User: The target is the transcriptional regulator BadM/Rrf15 from Acidocella.

Target sequence: MLSQKCKYALQALMVLARENSDQLLLVSEIAERENLPKKFLEAILLELNRNGLVRSRRGRGGGYALAKPADLITFGQVIRIMDGALAPLACVSVNYYRRCDECRDEQACEIRRVMRRVRDAIANELDGTSLAKALADGKLPAEISA

Starting nanobody, numbered sequentially: AVQLQASGGGFVQPGGSLRLSCAASGFIFRTFAMGWFRQAPGKEREFVSAINYDGSETYYADSVKGRFTISRDNSKNTVYLQMNSLRAEDTATYYCAANPVRPTTKEEDFEYWGQGTQVTVSS

Backbone model:
């Protein structure tokens, strides 16, 4: 399940991606646009900065912006940085593998086999979706009159 | 589906050169770090080289520094390993791998793997 921290990180990054400029945004501006808790967002932006996803400047005229173009940041990257893994169960995690406590034989575990396919489908979608792609998809008309 | 297709292996004499290629599909190649690992028979797979998404940072195992060069062409979705001054100890199956976050030397950080290509260095 996507953590609240990771959800807020994605929301903040989408605000910065929509800005589409070198202009820095204050934490308060980002928080206001997405109705995010400012203090929690400050901690998230520092973590994103430490991981090279945002750049920052302190003082007058300071704030945050994306550290690289929005088409070079994927949802899969952000989720791995913020939450560590994409797997629904530890025993299907690629990076943080842990044997199920109740699984007698991982090779024969039917649940592990199914959930590994789910994990791979999630990774395929998220690693194929940049911030820029998400913005472009959201701009398409969605009026359904039928 | 993600696919990494390594090629360019073969037989070569000591001191010779080979160029490995790894063609990628099924993901946004230019957002991934890429790496090369190798495994000799009866040994554990070991790190050879890694390169970040835009090619600006490269990493090499000590055993290959100065002899091997990693590069990438994001327009062709391909990563390369130029191997010069080959030695018998370089004999292995070479695997390309993709890291969705950053270039590291740790096998567990690479989530996608090719099938490998055999390099054999002998007289």

Expert: All structures and binding effects discussed here are computed predictions, not experimental results.

User: What does P100L do to the nanobody?

Expert: P100L sharply decreases predicted affinity. Pro100, in CDR3, rests against target Arg80 and hydrogen-bonds through its backbone to target Gln77. The mutant has no reliable binding pose, perhaps because leucine alters the loop's shape or fits poorly. The starting design remains the incumbent.

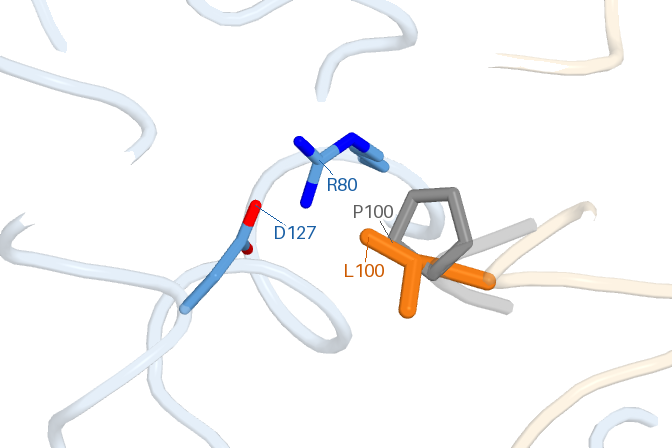
P100L near target Arg80 and Asp127, with the old side chain gray, the new one orange and target residues blue. Each close-up shows one of several predicted models, with close polar atoms joined by dashes; the text follows the consensus of the predictions, so the two can differ.

User: What about Y53D/P100Y?

Expert: Y53D/P100Y is expected to be a much weaker binder. It replaces both the proline and CDR2's Tyr53, which lies against target Leu72. No dependable pose emerges, and the two effects cannot be separated.

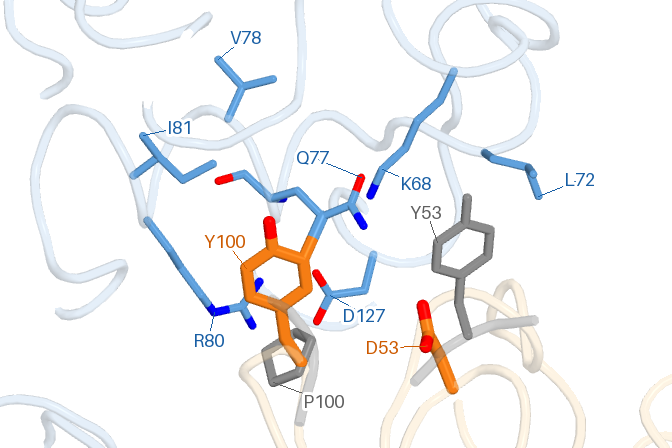
Y53D/P100Y with target Lys68, Leu72, Gln77 and Arg80.

User: And V101I?

Expert: V101I leaves predicted affinity essentially unchanged, so the incumbent stays. Both side chains reach from CDR3 to target Arg80 and Ile81, and isoleucine's extra carbon finds no new partner.

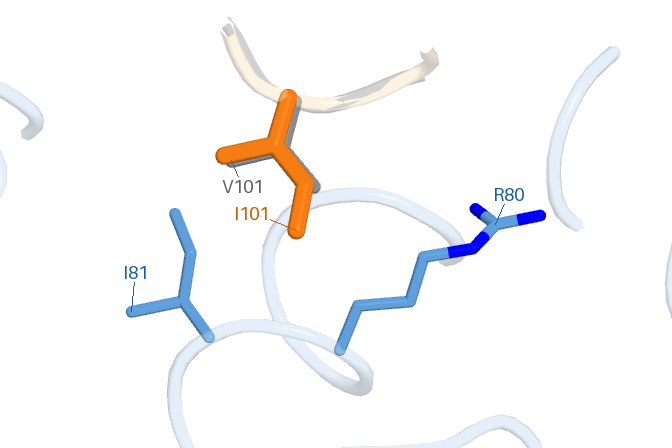
V101I beside target Arg80 and Ile81.

User: How does I28T/T31K/P100A fare?

Expert: Predicted affinity decreases greatly with I28T/T31K/P100A. In the incumbent's CDR1, Ile28 touches target Gly128, while Thr31 meets target Leu72 and Thr74. Both become more polar as the proline is lost, and the mutant cannot be placed confidently enough to suggest which matters.

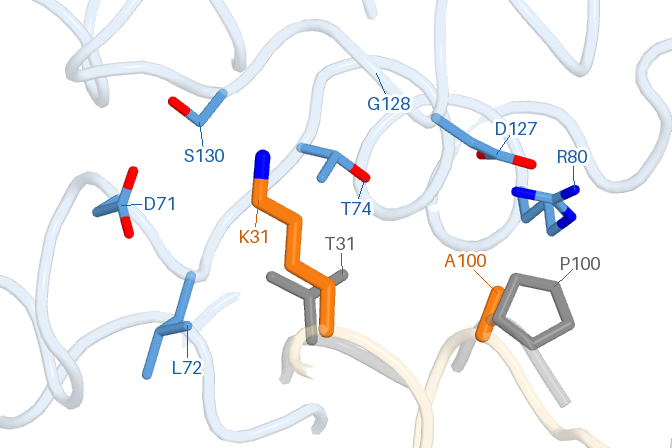
T31K and P100A with target Leu72, Thr74 and Arg80.

User: What happens with T31V/E108A?

Expert: T31V/E108A increases predicted affinity and becomes the incumbent. Val31 keeps the contacts with target Leu72 and Thr74, though Thr31's backbone hydrogen bond to target Gln77 disappears. A methyl may suit that leucine better than a hydroxyl does. CDR3 position 108 only grazes target Val94 and Asn95 before and after, but removing its charge could also contribute.

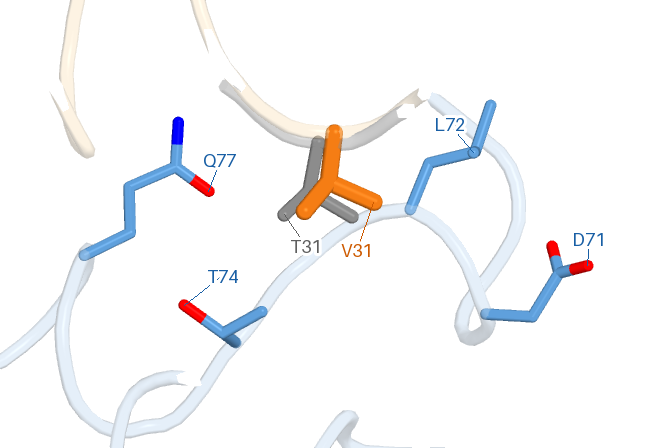
T31V with target Leu72, Thr74 and Gln77.

User: What does Y53F do?

Expert: Y53F is expected to be a weaker binder and is set aside. Tyr53 leans on target Lys68 and Leu72, whereas Phe53 makes no lasting contact. In this background, the hydroxyl may help position the ring.

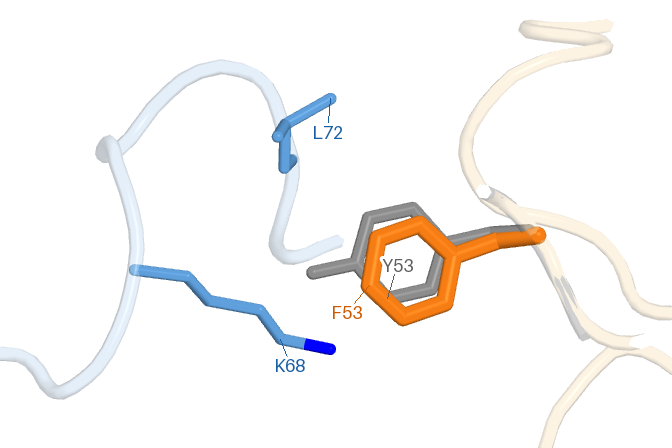
Y53F beside target Lys68 and Leu72.

User: And V31P/Y53F/F110Y?

Expert: V31P/Y53F/F110Y is expected to be a stronger binder and takes over as incumbent. Pro31 still meets target Leu72 and Thr74, and here Phe53 retains tyrosine's contacts with target Lys68 and Leu72. CDR3 position 110 has no stable target partner either way, while binder Glu111 loses its packing against target Arg80. Proline may favorably stiffen CDR1, but no mutant isolates that effect.

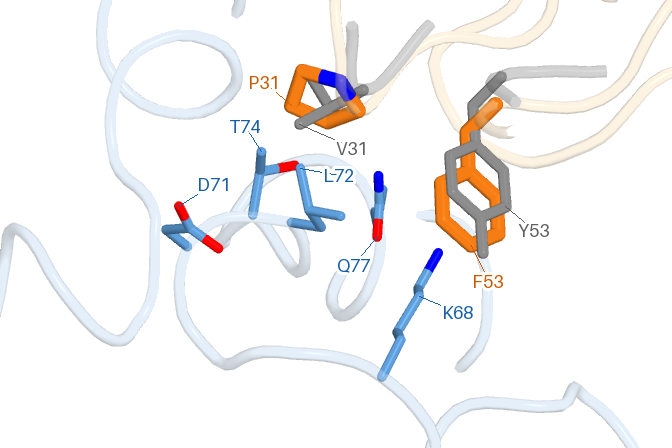
V31P and Y53F with target Lys68, Leu72 and Thr74.

User: How about V101Q/E111D?

Expert: V101Q/E111D decreases predicted affinity steeply, leaving no trustworthy pose. Glutamine puts a polar group where Val101 meets target Ile81. Aspartate keeps Glu111's charge but may be too short for its salt bridges to target Arg80 and Arg119. Either could be responsible.

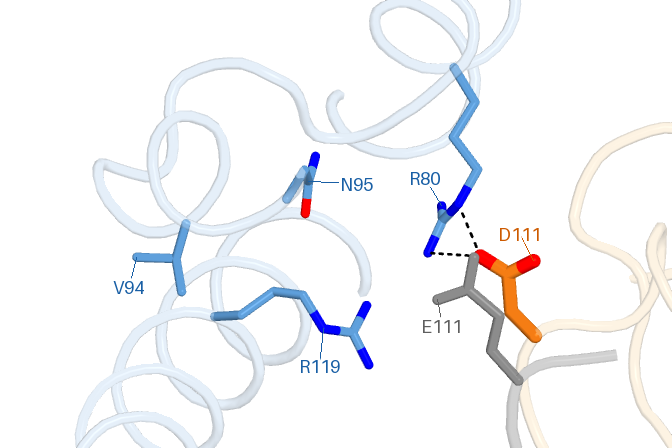
E111D with target Arg80, Val94, Asn95 and Arg119.

User: What comes of F27I/Y112L?

Expert: F27I/Y112L is expected to be a far weaker binder. CDR1's Phe27 touches target Gly128, and CDR3's Tyr112 both lies against and hydrogen-bonds to target Asp127. Neither replacement holds a contact, and leucine's side chain cannot hydrogen-bond, though each mutation's share is unknown.

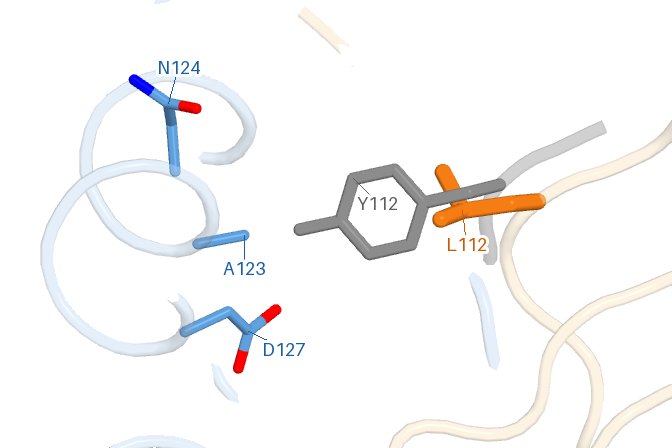
Y112L near target Ala123, Asn124 and Asp127.

User: And F32N?

Expert: Predicted affinity increases with F32N, making this mutant the incumbent. Phe32, in CDR1, sits against target Asp127, while Asn32 has no persistent target contact. That loss does not itself explain the gain, though removing a hydrophobic ring from beside a carboxylate may help.

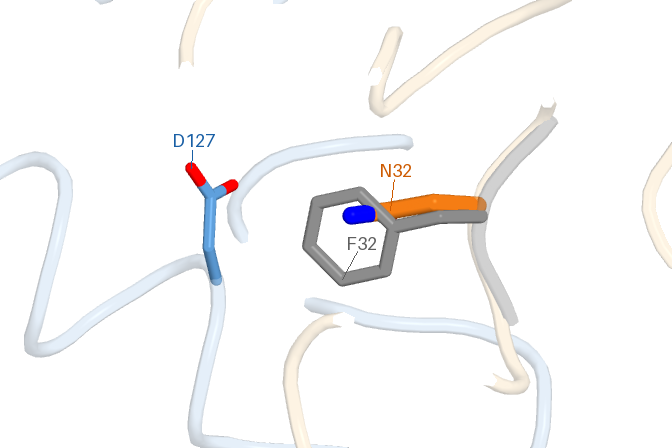
F32N beside target Asp127.

User: What about P31L/P100K/E111Q?

Expert: P31L/P100K/E111Q brings a large decrease in predicted affinity, with no reliable pose. Both prolines go, lysine adds positive charge where Pro100 meets target Arg80 and Asp127, and glutamine cannot form Glu111's salt bridges. The charge changes plausibly suit the target's arginines poorly.

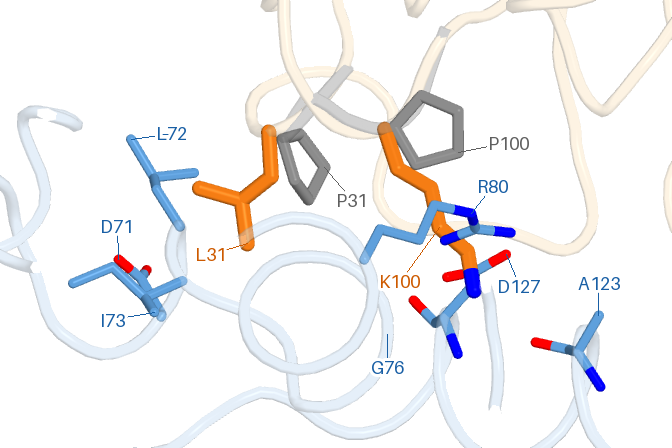
P31L and P100K, overlaid on the incumbent's pose, with target Leu72, Arg80 and Asp127.

User: How does F27Y/P100D compare?

Expert: F27Y/P100D is expected to be a much weaker binder, and its placement is uncertain. Phe27 no longer has a stable target contact in the incumbent, so losing the closely packed Pro100 seems the likelier cause.

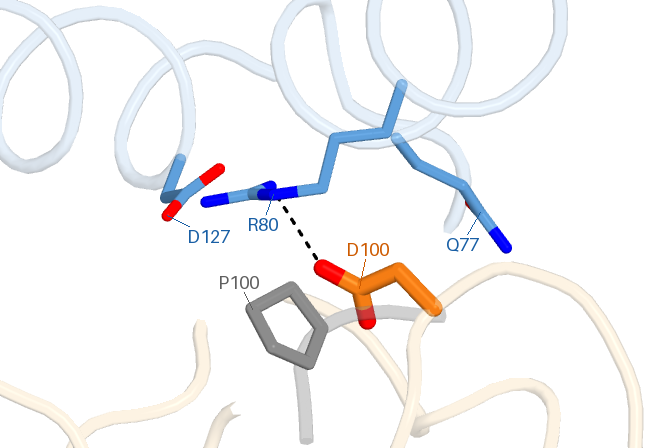
P100D with target Gln77, Arg80 and Asp127.

User: And F27H/R30Y/P31H?

Expert: F27H/R30Y/P31H decreases predicted affinity sharply. His27 and His31 gain hydrogen bonds to the backbones of target Gly128 and Asp71, respectively, and Tyr30 touches target Leu72 as Arg30 does. Elsewhere, Glu111 gains packing against target Arg80 and Val94, but Pro100 parts from target Asp127 and Tyr112 loses a hydrogen bond to target Asn124. These mixed changes do not clearly explain so large a decrease.

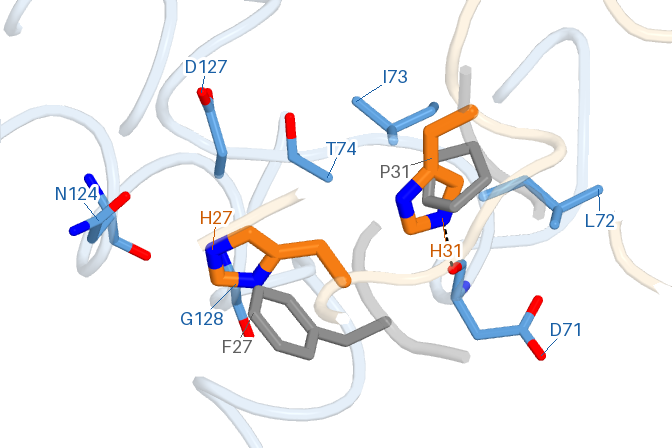
F27H and P31H with target Asp71, Leu72 and Gly128.

User: What does P100E/V101E/R102H do?

Expert: Predicted affinity decreases heavily with P100E/V101E/R102H, and no convincing pose remains. Two carboxylates replace nonpolar side chains lying against target Arg80, Ile81 and Asp127, while Arg102, which hydrogen-bonds to target Asn51, becomes a shorter histidine. Burying those acids may be costly even beside an arginine.

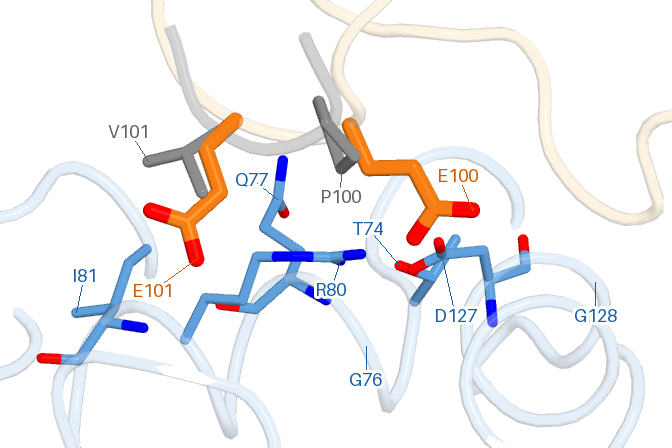
P100E and V101E, overlaid on the incumbent's pose, with target Arg80, Ile81 and Asp127.

User: How about P31F/E111Y/Y112R?

Expert: P31F/E111Y/Y112R is expected to be a far weaker binder, without a dependable pose. It adds bulk at binder position 31, removes Glu111's charge and replaces Tyr112, which hydrogen-bonds to target Asn124, Asp127 and the backbone of Ala123. Any of these could matter.

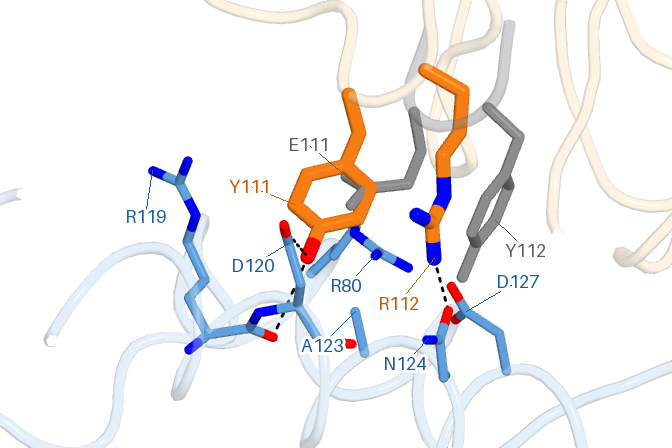
E111Y and Y112R with target Arg80, Arg119, Asn124 and Asp127.

User: And V101A?

Expert: V101A decreases predicted affinity. Alanine loses valine's packing against target Arg80 and Ile81, and the backbone hydrogen bond to target Gln77 moves from Pro100 to Ala101. Pro100 also leaves target Asp127, and Arg102 releases target Asn51, suggesting that valine's bulk helps seat the loop.

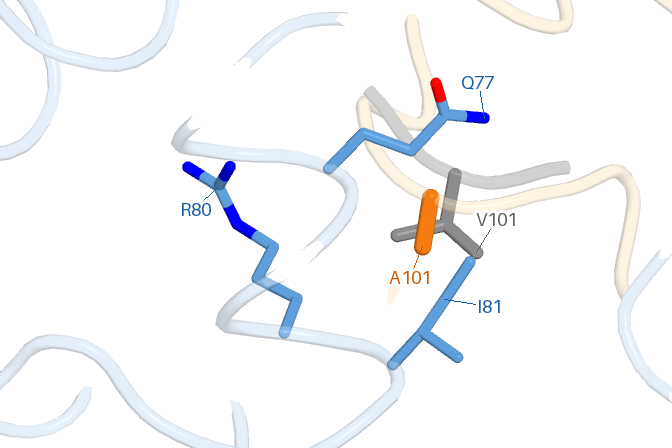
V101A with target Gln77, Arg80 and Ile81.

User: What happens with P100A/Y112W?

Expert: P100A/Y112W greatly decreases predicted affinity. Ala100 keeps the contacts with target Gln77 and Arg80 but not Asp127, and Trp112 trades tyrosine's hydrogen bonds for contact with target Arg80. The nanobody shifts: its Ile28 and Phe29 reach target Thr74, while Pro31 loses its packing and Phe53 leaves target Lys68. Either mutation could drive the movement.

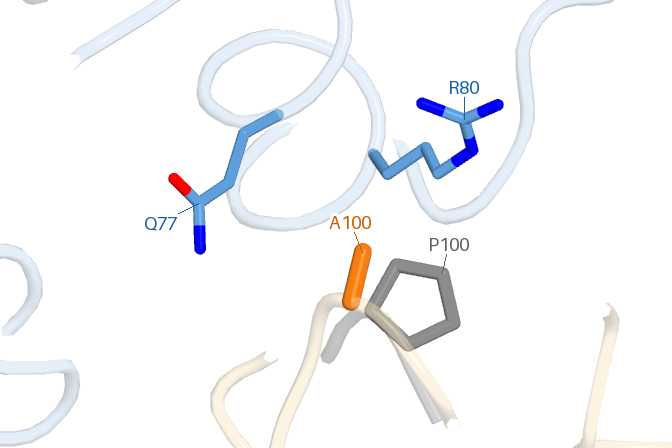
P100A with target Gln77 and Arg80, the incumbent overlaid on the mutant's pose.

User: And P31Y/P100N?

Expert: P31Y/P100N is expected to be a much weaker binder and cannot be placed reliably. Tyrosine may crowd target Leu72 and Thr74, while asparagine lacks the ring that Pro100 sets against target Arg80 and Asp127. Their separate effects are unresolved.

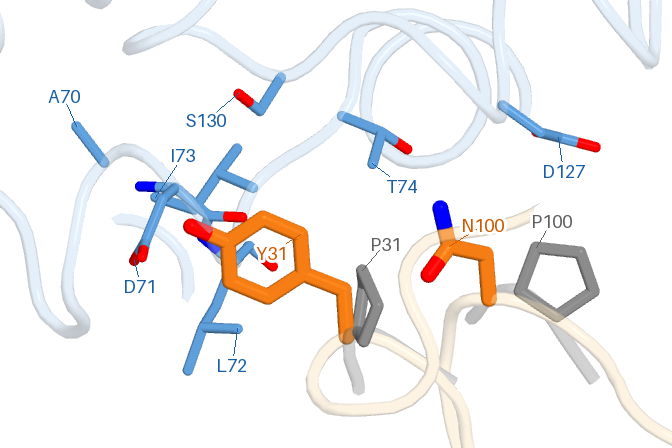
P31Y/P100N, overlaid on the incumbent's pose, with target Leu72, Thr74 and Asp127.

User: Which design is best overall?

Expert: The incumbent established by F32N, which carries T31P/F32N/Y53F/E108A/F110Y relative to the start. It is expected to be a much stronger binder than the starting design, and its interface is confidently predicted.

Its sequence: AVQLQASGGGFVQPGGSLRLSCAASGFIFRPNAMGWFRQAPGKEREFVSAINFDGSETYYADSVKGRFTISRDNSKNTVYLQMNSLRAEDTATYYCAANPVRPTTKEADYEYWGQGTQVTVSS

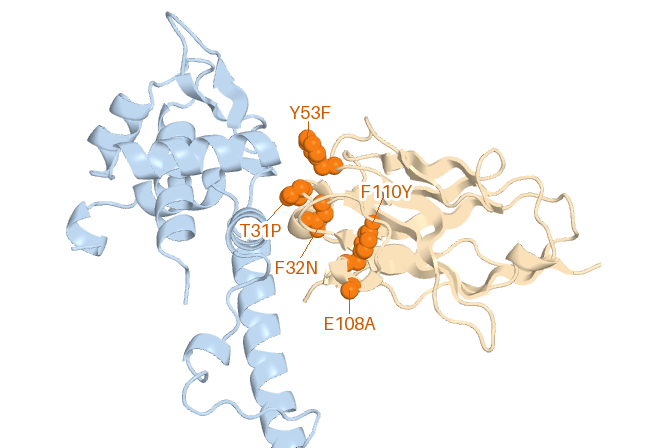
The final complex, with the target pale blue, the binder pale orange and side chains that differ from the start as orange spheres.

User: What does this target want from a binder?

Expert: The predictions favor a CDR3 with Pro100 against target Gln77, Arg80 and Asp127, followed by valine or isoleucine at 101 against target Arg80 and Ile81. Polar contacts surround this pair: Arg102 reaches target Asn51, acidic Glu111 bridges target Arg80 and Arg119, and Tyr112 hydrogen-bonds to target Ala123, Asn124 and Asp127. Those three binder residues change only in combinations, so their individual importance is inferred.

Around target Leu72, the predictions favor a compact nonpolar residue at binder position 31 and an aromatic ring at 53, where phenylalanine's value depends on the accompanying mutations. At binder position 32, they prefer asparagine to phenylalanine.

They argue against replacing Pro100: every mutant that does so loses much predicted affinity, although only P100L tests it alone. Shrinking Val101 is also disfavored, as are combinations that put bulky residues at 31 or polar ones at 101, or that replace Glu111 or Tyr112.